# Side-chain changes in a nanobody directed at Immunity protein 74

A site made largely of β-strands and glycine-containing loops poses a particular chemical problem. Its exposed backbone needs hydrogen-bond partners once water is displaced, while the apolar side chains nearby need a close-fitting cover. Immunity protein 74, from Bacillota, presented such a site to a nanobody (VHH).

Target sequence, possibly a single domain: MKITGGSNYIKFDLENGYVLKANGEMLVGNKFAVYRDSMKFWEAPHQNEEITEAQIIDIIEKVKRNTSNGTVQILFD

Starting nanobody: QVQLQESGGGLVQAGGSLRLSCAASGGTDSILIMGWFRQAPGKEREFVAASSLKDPTPYYADSVRGRFTISRDNAKNTVYLEMNSLKPEDTAVYYCAASKDWTVDPDDREVYGFWGQGTQVTVSS

Structure prediction before any mutation:
């Protein structure tokens, strides 16, 4: 899973054709806070599909496992 | 239309030091990450170091940690790589790279959308 973002958004690229863009904010100390209620729709070509709660939980668990590299701390509200 | 220009490469003896510079121009307000990659003959381009605009804590490849220092002058839109205790294994073309996005994987070359043309560093034994 590749994770990138800007000042007010984050993208979770599952590397299978599905990318989730969510809203959030950059915080002091190399942290990014994700607004969990913005985790709703896949990017094109899957923009008409809504992400399920099980998929949200899976992304969050994968992020927590991959934070050992420590470059940006991802926080979920 | 970000453009990156490296300088400071050359020939140096093992144990010596070099300082590389990379000046960015064109649309530089949007650059979040600048870094260095290198490519030795017959090898893939590999990560060396990166610096983020929002966090001064640098990131290093294990092979250079403790010997190389990345620093950034945001007023000049310039990143530096100070290379100390150079080894023949450090011989490569060094490329400056930049990204408009932050990433959790600054060692992933695919994150970087902008690249310089490279500067040769040769470390003789």
């Amino acid at each position: 899973m590749k994770i990138t973002g800007g000042s007010n958004y984050i993208k979770f690229d599952l590397e299978n054709g599905y990318v989730l863009k969510a809203n959030g904010e950059m915080l002091v100390g190399n942290k990014f806070a994700v607004y969990r209620d913005s985790m709703k729709f896949w990017e094109a070509p899957h923009q008409n599909e809504e992400i399920t709660e099980a998929q949200i939980i899976d992304i969050i668990e994968k992020v927590k496992r991959n934070t050992s590299n420590g470059t940006v701390q991802i926080l979920f509200d | 239309q970000v453009q990156l220009q490296e300088s400071g490469g050359g020939l140096v003896q093992a144990g010596g030091s070099l300082r590389l510079s990379c000046a960015a121009s064109g649309g530089t307000d949007s650059i979040l990450i600048m870094g260095w990659f290198r490519q030795a003959p017959g090898k893939e381009r590999e990560f060396v170091a990166a610096s983020s605009l929002k966090d001064p804590t640098p990131y290093y490849a294990d092979s250079v940690r403790g010997r190389f220092t990345i620093s950034r002058d945001n007023a000049k839109n310039t990143v530096y790589l100070e290379m100390n205790s150079l080894k023949p294994e450090d011989t490569a073309v060094y490329y400056c790279a930049a990204s408009k996005d932050w990433t959790v994987d600054p060692d992933d070359r695919e994150v970087y959308g902008f690249w310089g043309q490279g500067t040769q560093v040769t470390v003789s034994s």

All structures and effects on binding came from a prediction model, and none was measured. Numbering is sequential along each chain, without an antibody scheme. Each round altered the parent, the best design so far, and changes were carried forward only when the variant outranked it.

## Round 1: p.Val104Asp and p.Asp108Pro

Following p.Val104Asp and p.Asp108Pro, the target was predicted to be bound less well than by the parent. In CDR3, Val104 had paired its backbone with target Ile3 and rested against Ile3 and Ile74, while Asp108 had formed a salt bridge with target Lys2. The variant had no reliable placement. Charge on an apolar patch or the missing bridge could have been responsible.

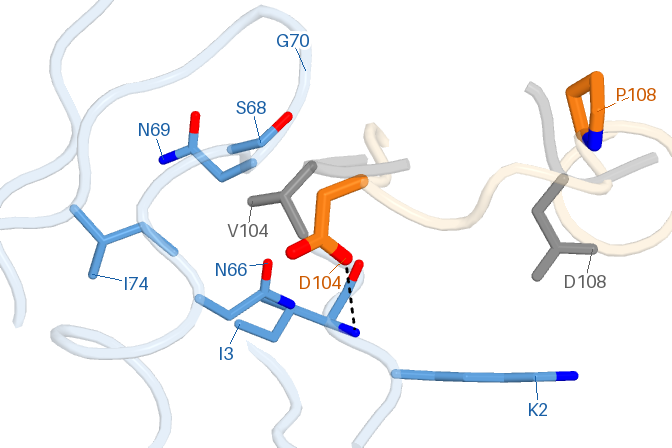
p.Val104Asp and p.Asp108Pro with target Lys2, Ile3 and Ile74, showing old side chains in gray, new ones in orange and target residues in blue. Only one of the repeated predictions is pictured each time, with dashes for its possible hydrogen bonds; the text goes by what most predictions agree on, which may be fewer bonds.

## Round 2: p.Asp108Gln

Given p.Asp108Gln, the variant was expected to fall short of the parent in binding. Its position on the target was uncertain. Glutamine is polar but neutral, so the result suggested that the charge facing target Lys2 mattered.

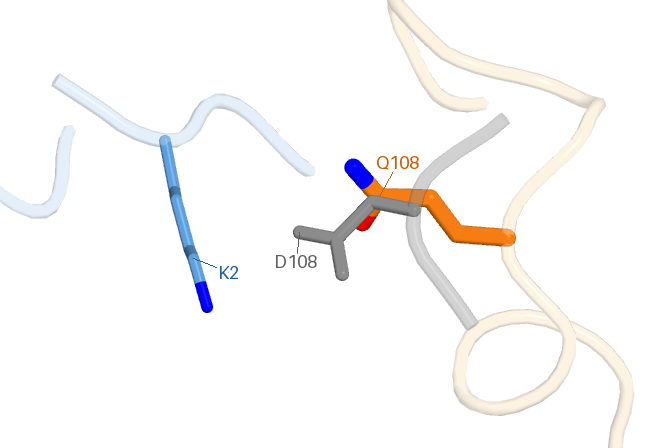
p.Asp108Gln with target Lys2.

## Round 3: p.Trp102Leu

Once p.Trp102Leu was introduced, the predicted interaction weakened greatly. Trp102 of CDR3 had lain against target Ile3, Thr4, Gly5, Gly6, Ile10, Met26, Phe32, Val72 and Ile74, and hydrogen-bonded to the glycines' backbone. No dependable complex emerged with leucine, which was probably too small and lacks the indole NH donor.

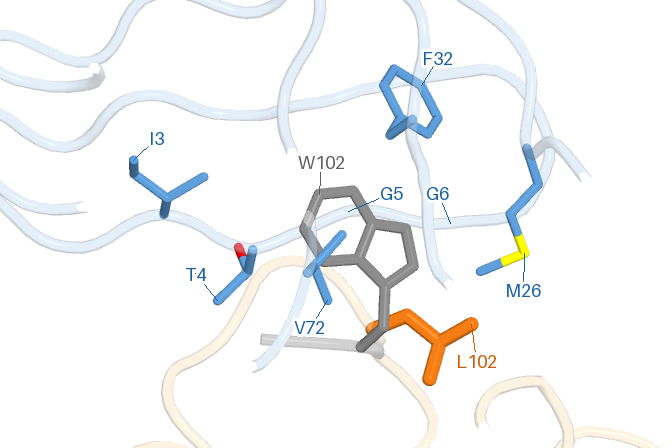
p.Trp102Leu laid onto the parent's pose, with target Gly5, Gly6, Met26, Phe32 and Val72.

## Round 4: p.Val104Leu and p.Asp108Thr

The variant carrying p.Val104Leu and p.Asp108Thr had lower predicted affinity than the parent. Its docking was unresolved. Leucine kept an apolar group for target Ile3 and Ile74 but lacks valine's strand-favoring β-branch, and threonine removed a charge facing Lys2. Their effects could not be separated.

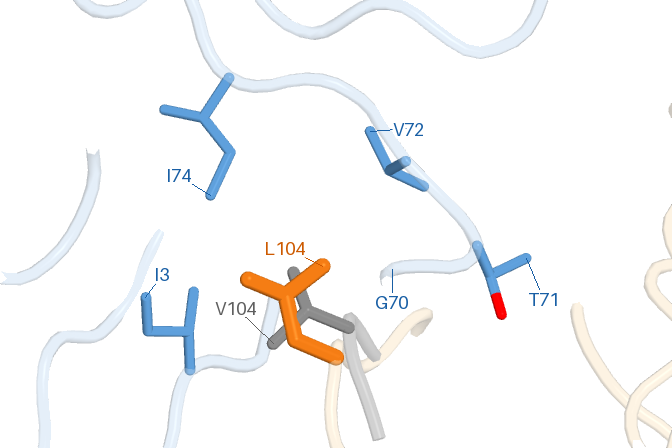
p.Val104Leu with target Ile3, Val72 and Ile74.

## Round 5: p.Asp101Met and p.Thr103Ile

Following p.Asp101Met and p.Thr103Ile, modelled binding was poorer than the parent's. In CDR3, Asp101 had hydrogen-bonded to target Tyr9, and Thr103 to the backbone of target Ile3. Both replacements were apolar, and either might have contributed, but the model settled on no clear arrangement.

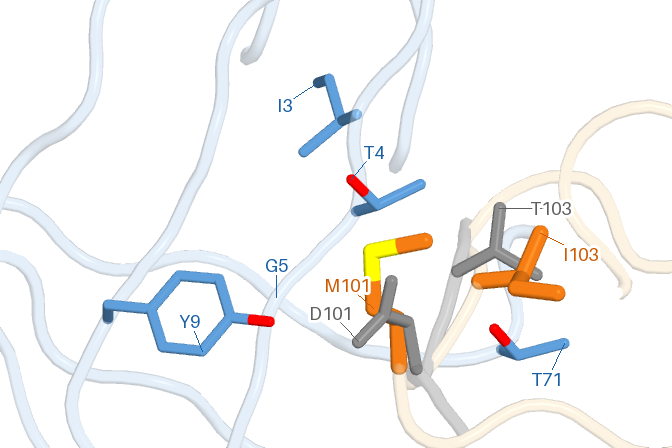
p.Asp101Met and p.Thr103Ile with target Ile3, Thr4 and Tyr9.

## Round 6: p.Glu110Tyr

Given p.Glu110Tyr, the nanobody was expected to bind less well than the parent. Glu110 of CDR3 had shared target Lys2 with Asp108 as a salt-bridge partner. The variant could not be placed with assurance, suggesting that a neutral ring was no substitute for the carboxylate.

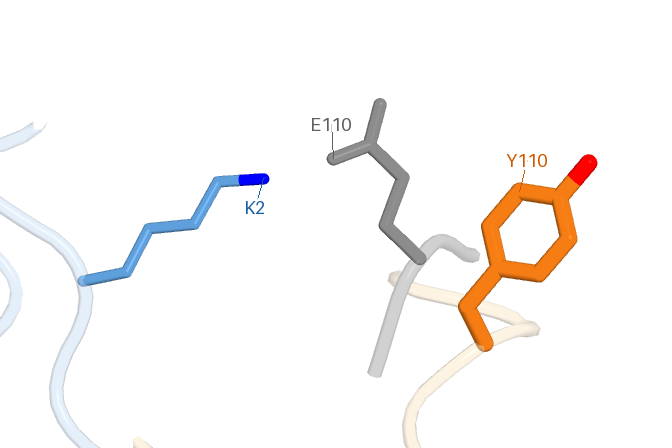
p.Glu110Tyr with target Lys2.

## Round 7: p.Asp105Ile

With p.Asp105Ile in place, the computed interaction weakened. Asp105 of CDR3 had only grazed target Met1 and Lys2, and the variant's orientation was doubtful, so the contacts did not explain the loss.

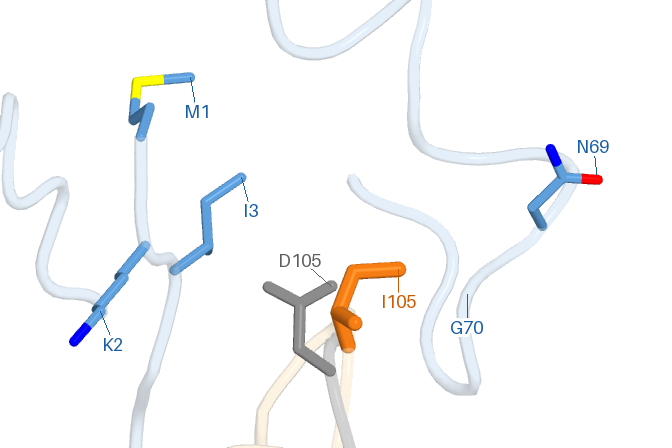
p.Asp105Ile with target Met1, Lys2 and Ile3.

## Round 8: p.Leu32Asn and p.Trp102Leu

For p.Leu32Asn with p.Trp102Leu, predicted affinity fell far below the parent's. No trustworthy geometry was obtained. Leu32 of CDR1 had merely brushed target Gly5, and p.Trp102Leu alone had already caused a large loss, leaving the asparagine's effect unknown.

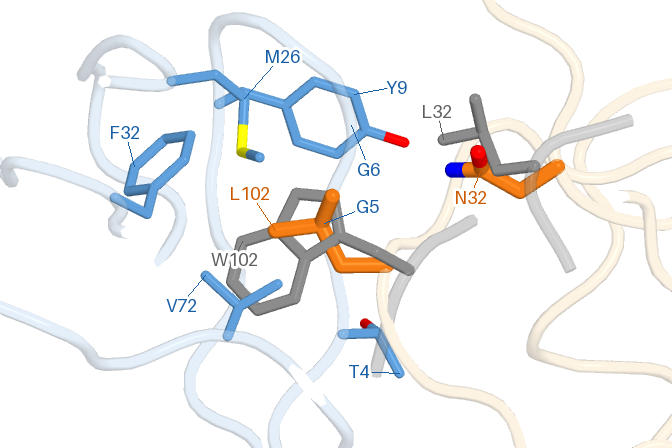
p.Leu32Asn and p.Trp102Leu with target Gly5, Gly6, Met26 and Phe32.

## Round 9: p.Pro106Tyr

Following p.Pro106Tyr, the target was predicted to be held less tightly than by the parent. Pro106 had sat against target Thr71, whereas the variant found no well-defined position. Proline's compact ring may have both fitted that spot and stiffened CDR3.

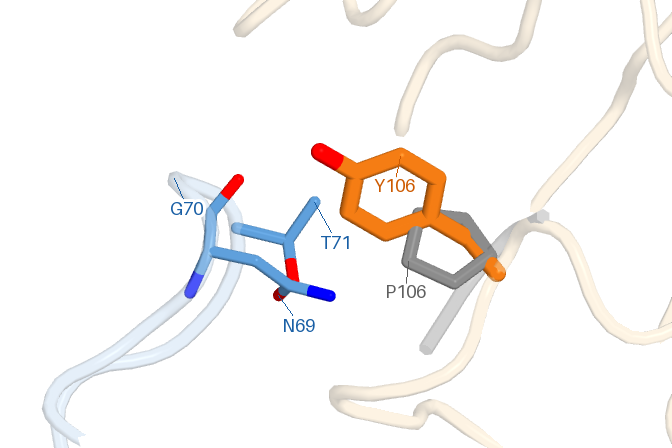
p.Pro106Tyr with target Asn69, Gly70 and Thr71.

## Round 10: p.Asp55Thr and p.Trp102Tyr

Given p.Asp55Thr and p.Trp102Tyr, the variant was expected to fall far short of the parent. Asp55 of CDR2 had touched and hydrogen-bonded to target Asn30. Threonine altered that partner while tyrosine shrank the ring at binder position 102. With the binding mode uncertain, this round could not apportion the loss.

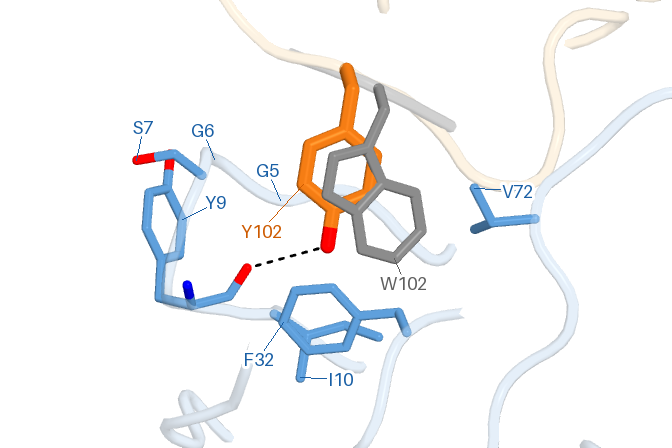
p.Trp102Tyr with target Gly5, Gly6, Ile10, Phe32 and Val72.

## Round 11: p.Trp102Phe and p.Asp108Pro

Once p.Trp102Phe and p.Asp108Pro were introduced, the modelled interaction weakened. No firm placement resulted, and a salt-bridge partner for target Lys2 was again missing. The decline was milder than with leucine or tyrosine at binder position 102, perhaps because a wholly apolar aromatic ring imitated tryptophan better, although phenylalanine was not tested alone.

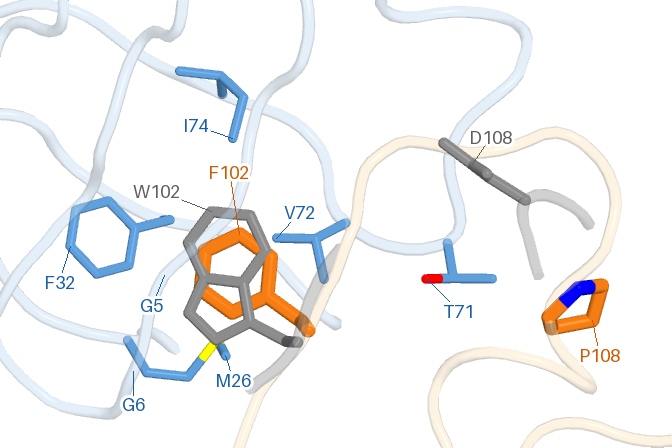
p.Trp102Phe and p.Asp108Pro with target Gly5, Met26, Phe32 and Val72.

## Round 12: p.Leu32Phe and p.Asp101Tyr

The variant bearing p.Leu32Phe and p.Asp101Tyr had higher predicted affinity than the parent. Where leucine had skimmed target Gly5, the binder's Phe32 lay against Gly6, plausibly because glycine leaves backbone open to a flat ring. Tyr101 gave up the hydrogen bond to target Tyr9 and made only light contact with Thr4, Gly5 and Tyr9. Neither change could be credited alone, and both entered the new parent.

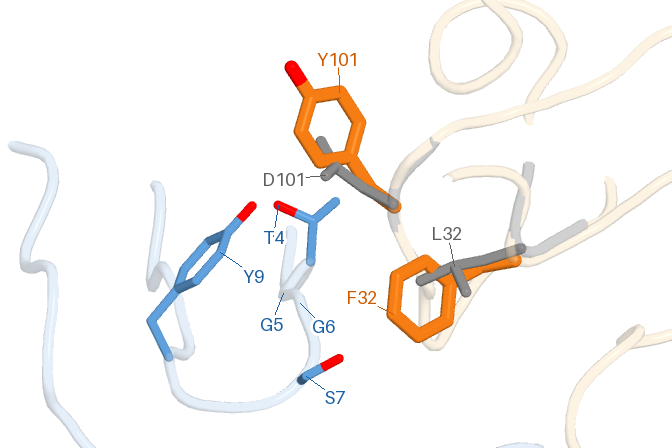
p.Leu32Phe and p.Asp101Tyr with target Thr4, Gly5, Gly6 and Tyr9.

## Round 13: p.Trp102Tyr

Following p.Trp102Tyr, the target was predicted to be bound far worse than by the new parent. The complex was poorly defined. Tyrosine probably could neither match the indole's coverage around target Met26, Phe32 and Val72 nor put its donor in the same place.

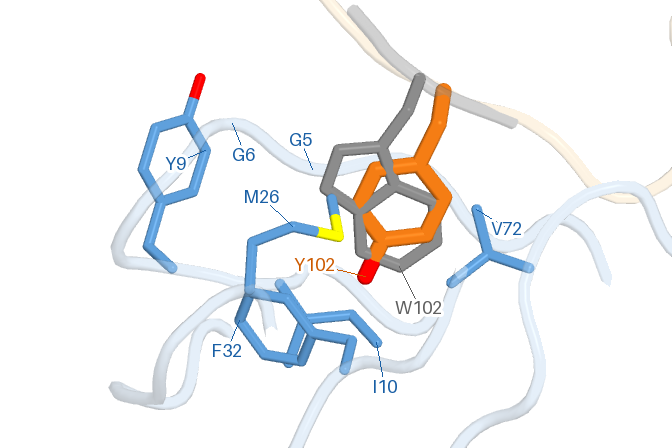
p.Trp102Tyr with target Gly5, Gly6, Met26, Phe32 and Val72.

## Round 14: p.Tyr59Ser

Given p.Tyr59Ser, binding was expected to fall below the parent's. In this parent, Tyr59 of CDR2 hydrogen-bonded to target Asn30 and leaned on Thr71. Serine kept a hydroxyl but apparently lacked the reach, retaining only a glancing contact with Thr71.

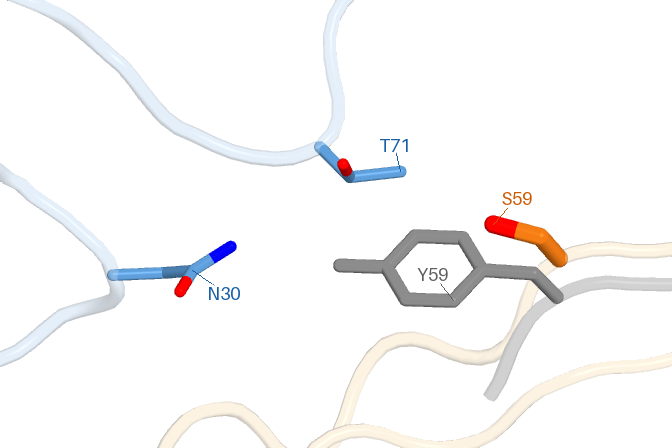
p.Tyr59Ser with target Asn30 and Thr71.

## Round 15: p.Pro106Arg

After p.Pro106Arg, the predicted interaction weakened sharply. Arginine scarcely met target Thr71, against which proline had nestled, and binder Val104 lost a contact with target Thr67. As with tyrosine, a larger residue lacking proline's backbone restraint may have unsettled CDR3.

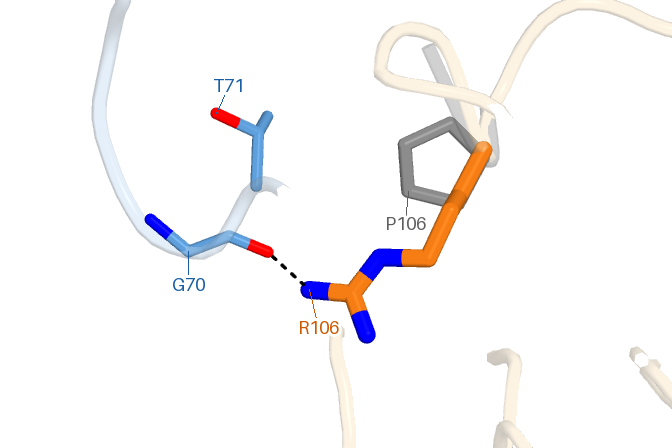
p.Pro106Arg with target Gly70 and Thr71.

## Round 16: p.Ser52Phe

The p.Ser52Phe variant's predicted affinity rose far above the parent's. Ser52 of CDR2 had made no consistent contact, whereas phenylalanine reached target Asn30, Thr71 and Val72, and binder Tyr59 gained contact with target Gly70. The ring probably filled a gap and buried apolar surface. The change was carried forward.

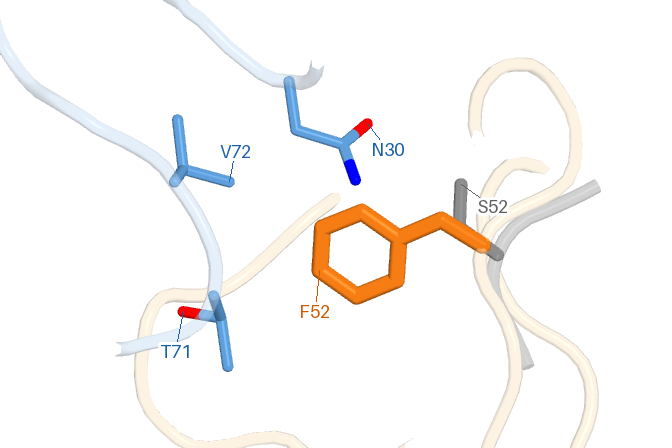
p.Ser52Phe with target Asn30, Thr71 and Val72.

## Round 17: p.Tyr101Glu

Following p.Tyr101Glu, the target was predicted to be bound better than by the parent. Tyr101 had rested on target Thr4. Glutamate lay along Thr4, Gly5 and Tyr9, hydrogen-bonded to Tyr9 and formed a salt bridge with Lys11, presumably by reaching further than the original aspartate. The change was kept, although binder Tyr59 lost its contact and hydrogen bond with target Gly70, and Trp102 lost one hydrogen bond to the Gly5 backbone.

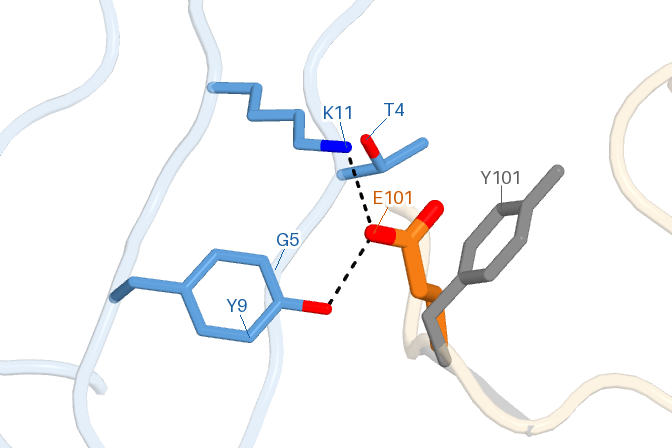
p.Tyr101Glu with target Thr4, Gly5, Tyr9 and Lys11.

## The resulting design and what the target favored

The best design differed from the start by p.Leu32Phe, p.Ser52Phe and p.Asp101Glu. It was predicted to bind far better, with a confidently modelled interface.

Final nanobody: QVQLQESGGGLVQAGGSLRLSCAASGGTDSIFIMGWFRQAPGKEREFVAASFLKDPTPYYADSVRGRFTISRDNAKNTVYLEMNSLKPEDTAVYYCAASKEWTVDPDDREVYGFWGQGTQVTVSS

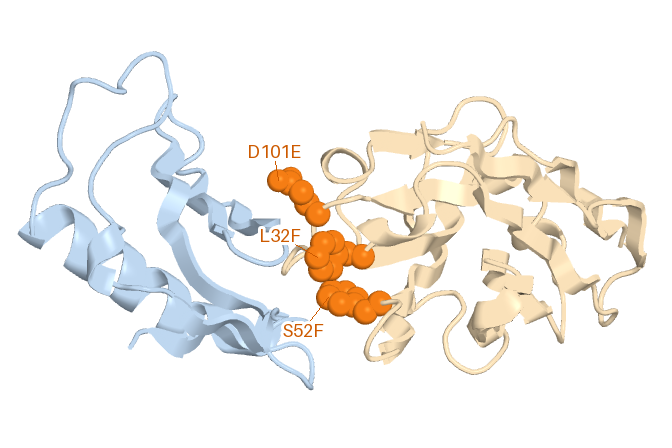
The final complex, with the target in pale blue, the binder in pale orange and side chains differing from the start as orange spheres.

The predictions favored an interface centered on binder Trp102, covering the target's Gly5–Gly6 backbone and neighboring apolar residues. Beside it, Thr103 and Val104 hydrogen-bonded to the backbone of target Ile3, and compact Pro106 met target Thr71. Carboxylates were preferred opposite the target's lysines: Glu101 for Lys11 and nearby Tyr9, and Asp108 and Glu110 for Lys2.

Aromatic rings extended this core. Binder Phe52, against target Asn30, Thr71 and Val72, gave the largest single predicted gain, while binder Phe32, over target Gly6 and Ser7, was supported only as part of a pair. Binder Asp55 and Thr57 supplied polar partners for the target's Gly29–Asn30 loop.

The predictions disfavored smaller residues at binder position 102, bulky ones at 106 and neutral ones at 108 or 110. They also argued against p.Asp105Ile and p.Tyr59Ser, although Tyr59 was not among the final design's contacts.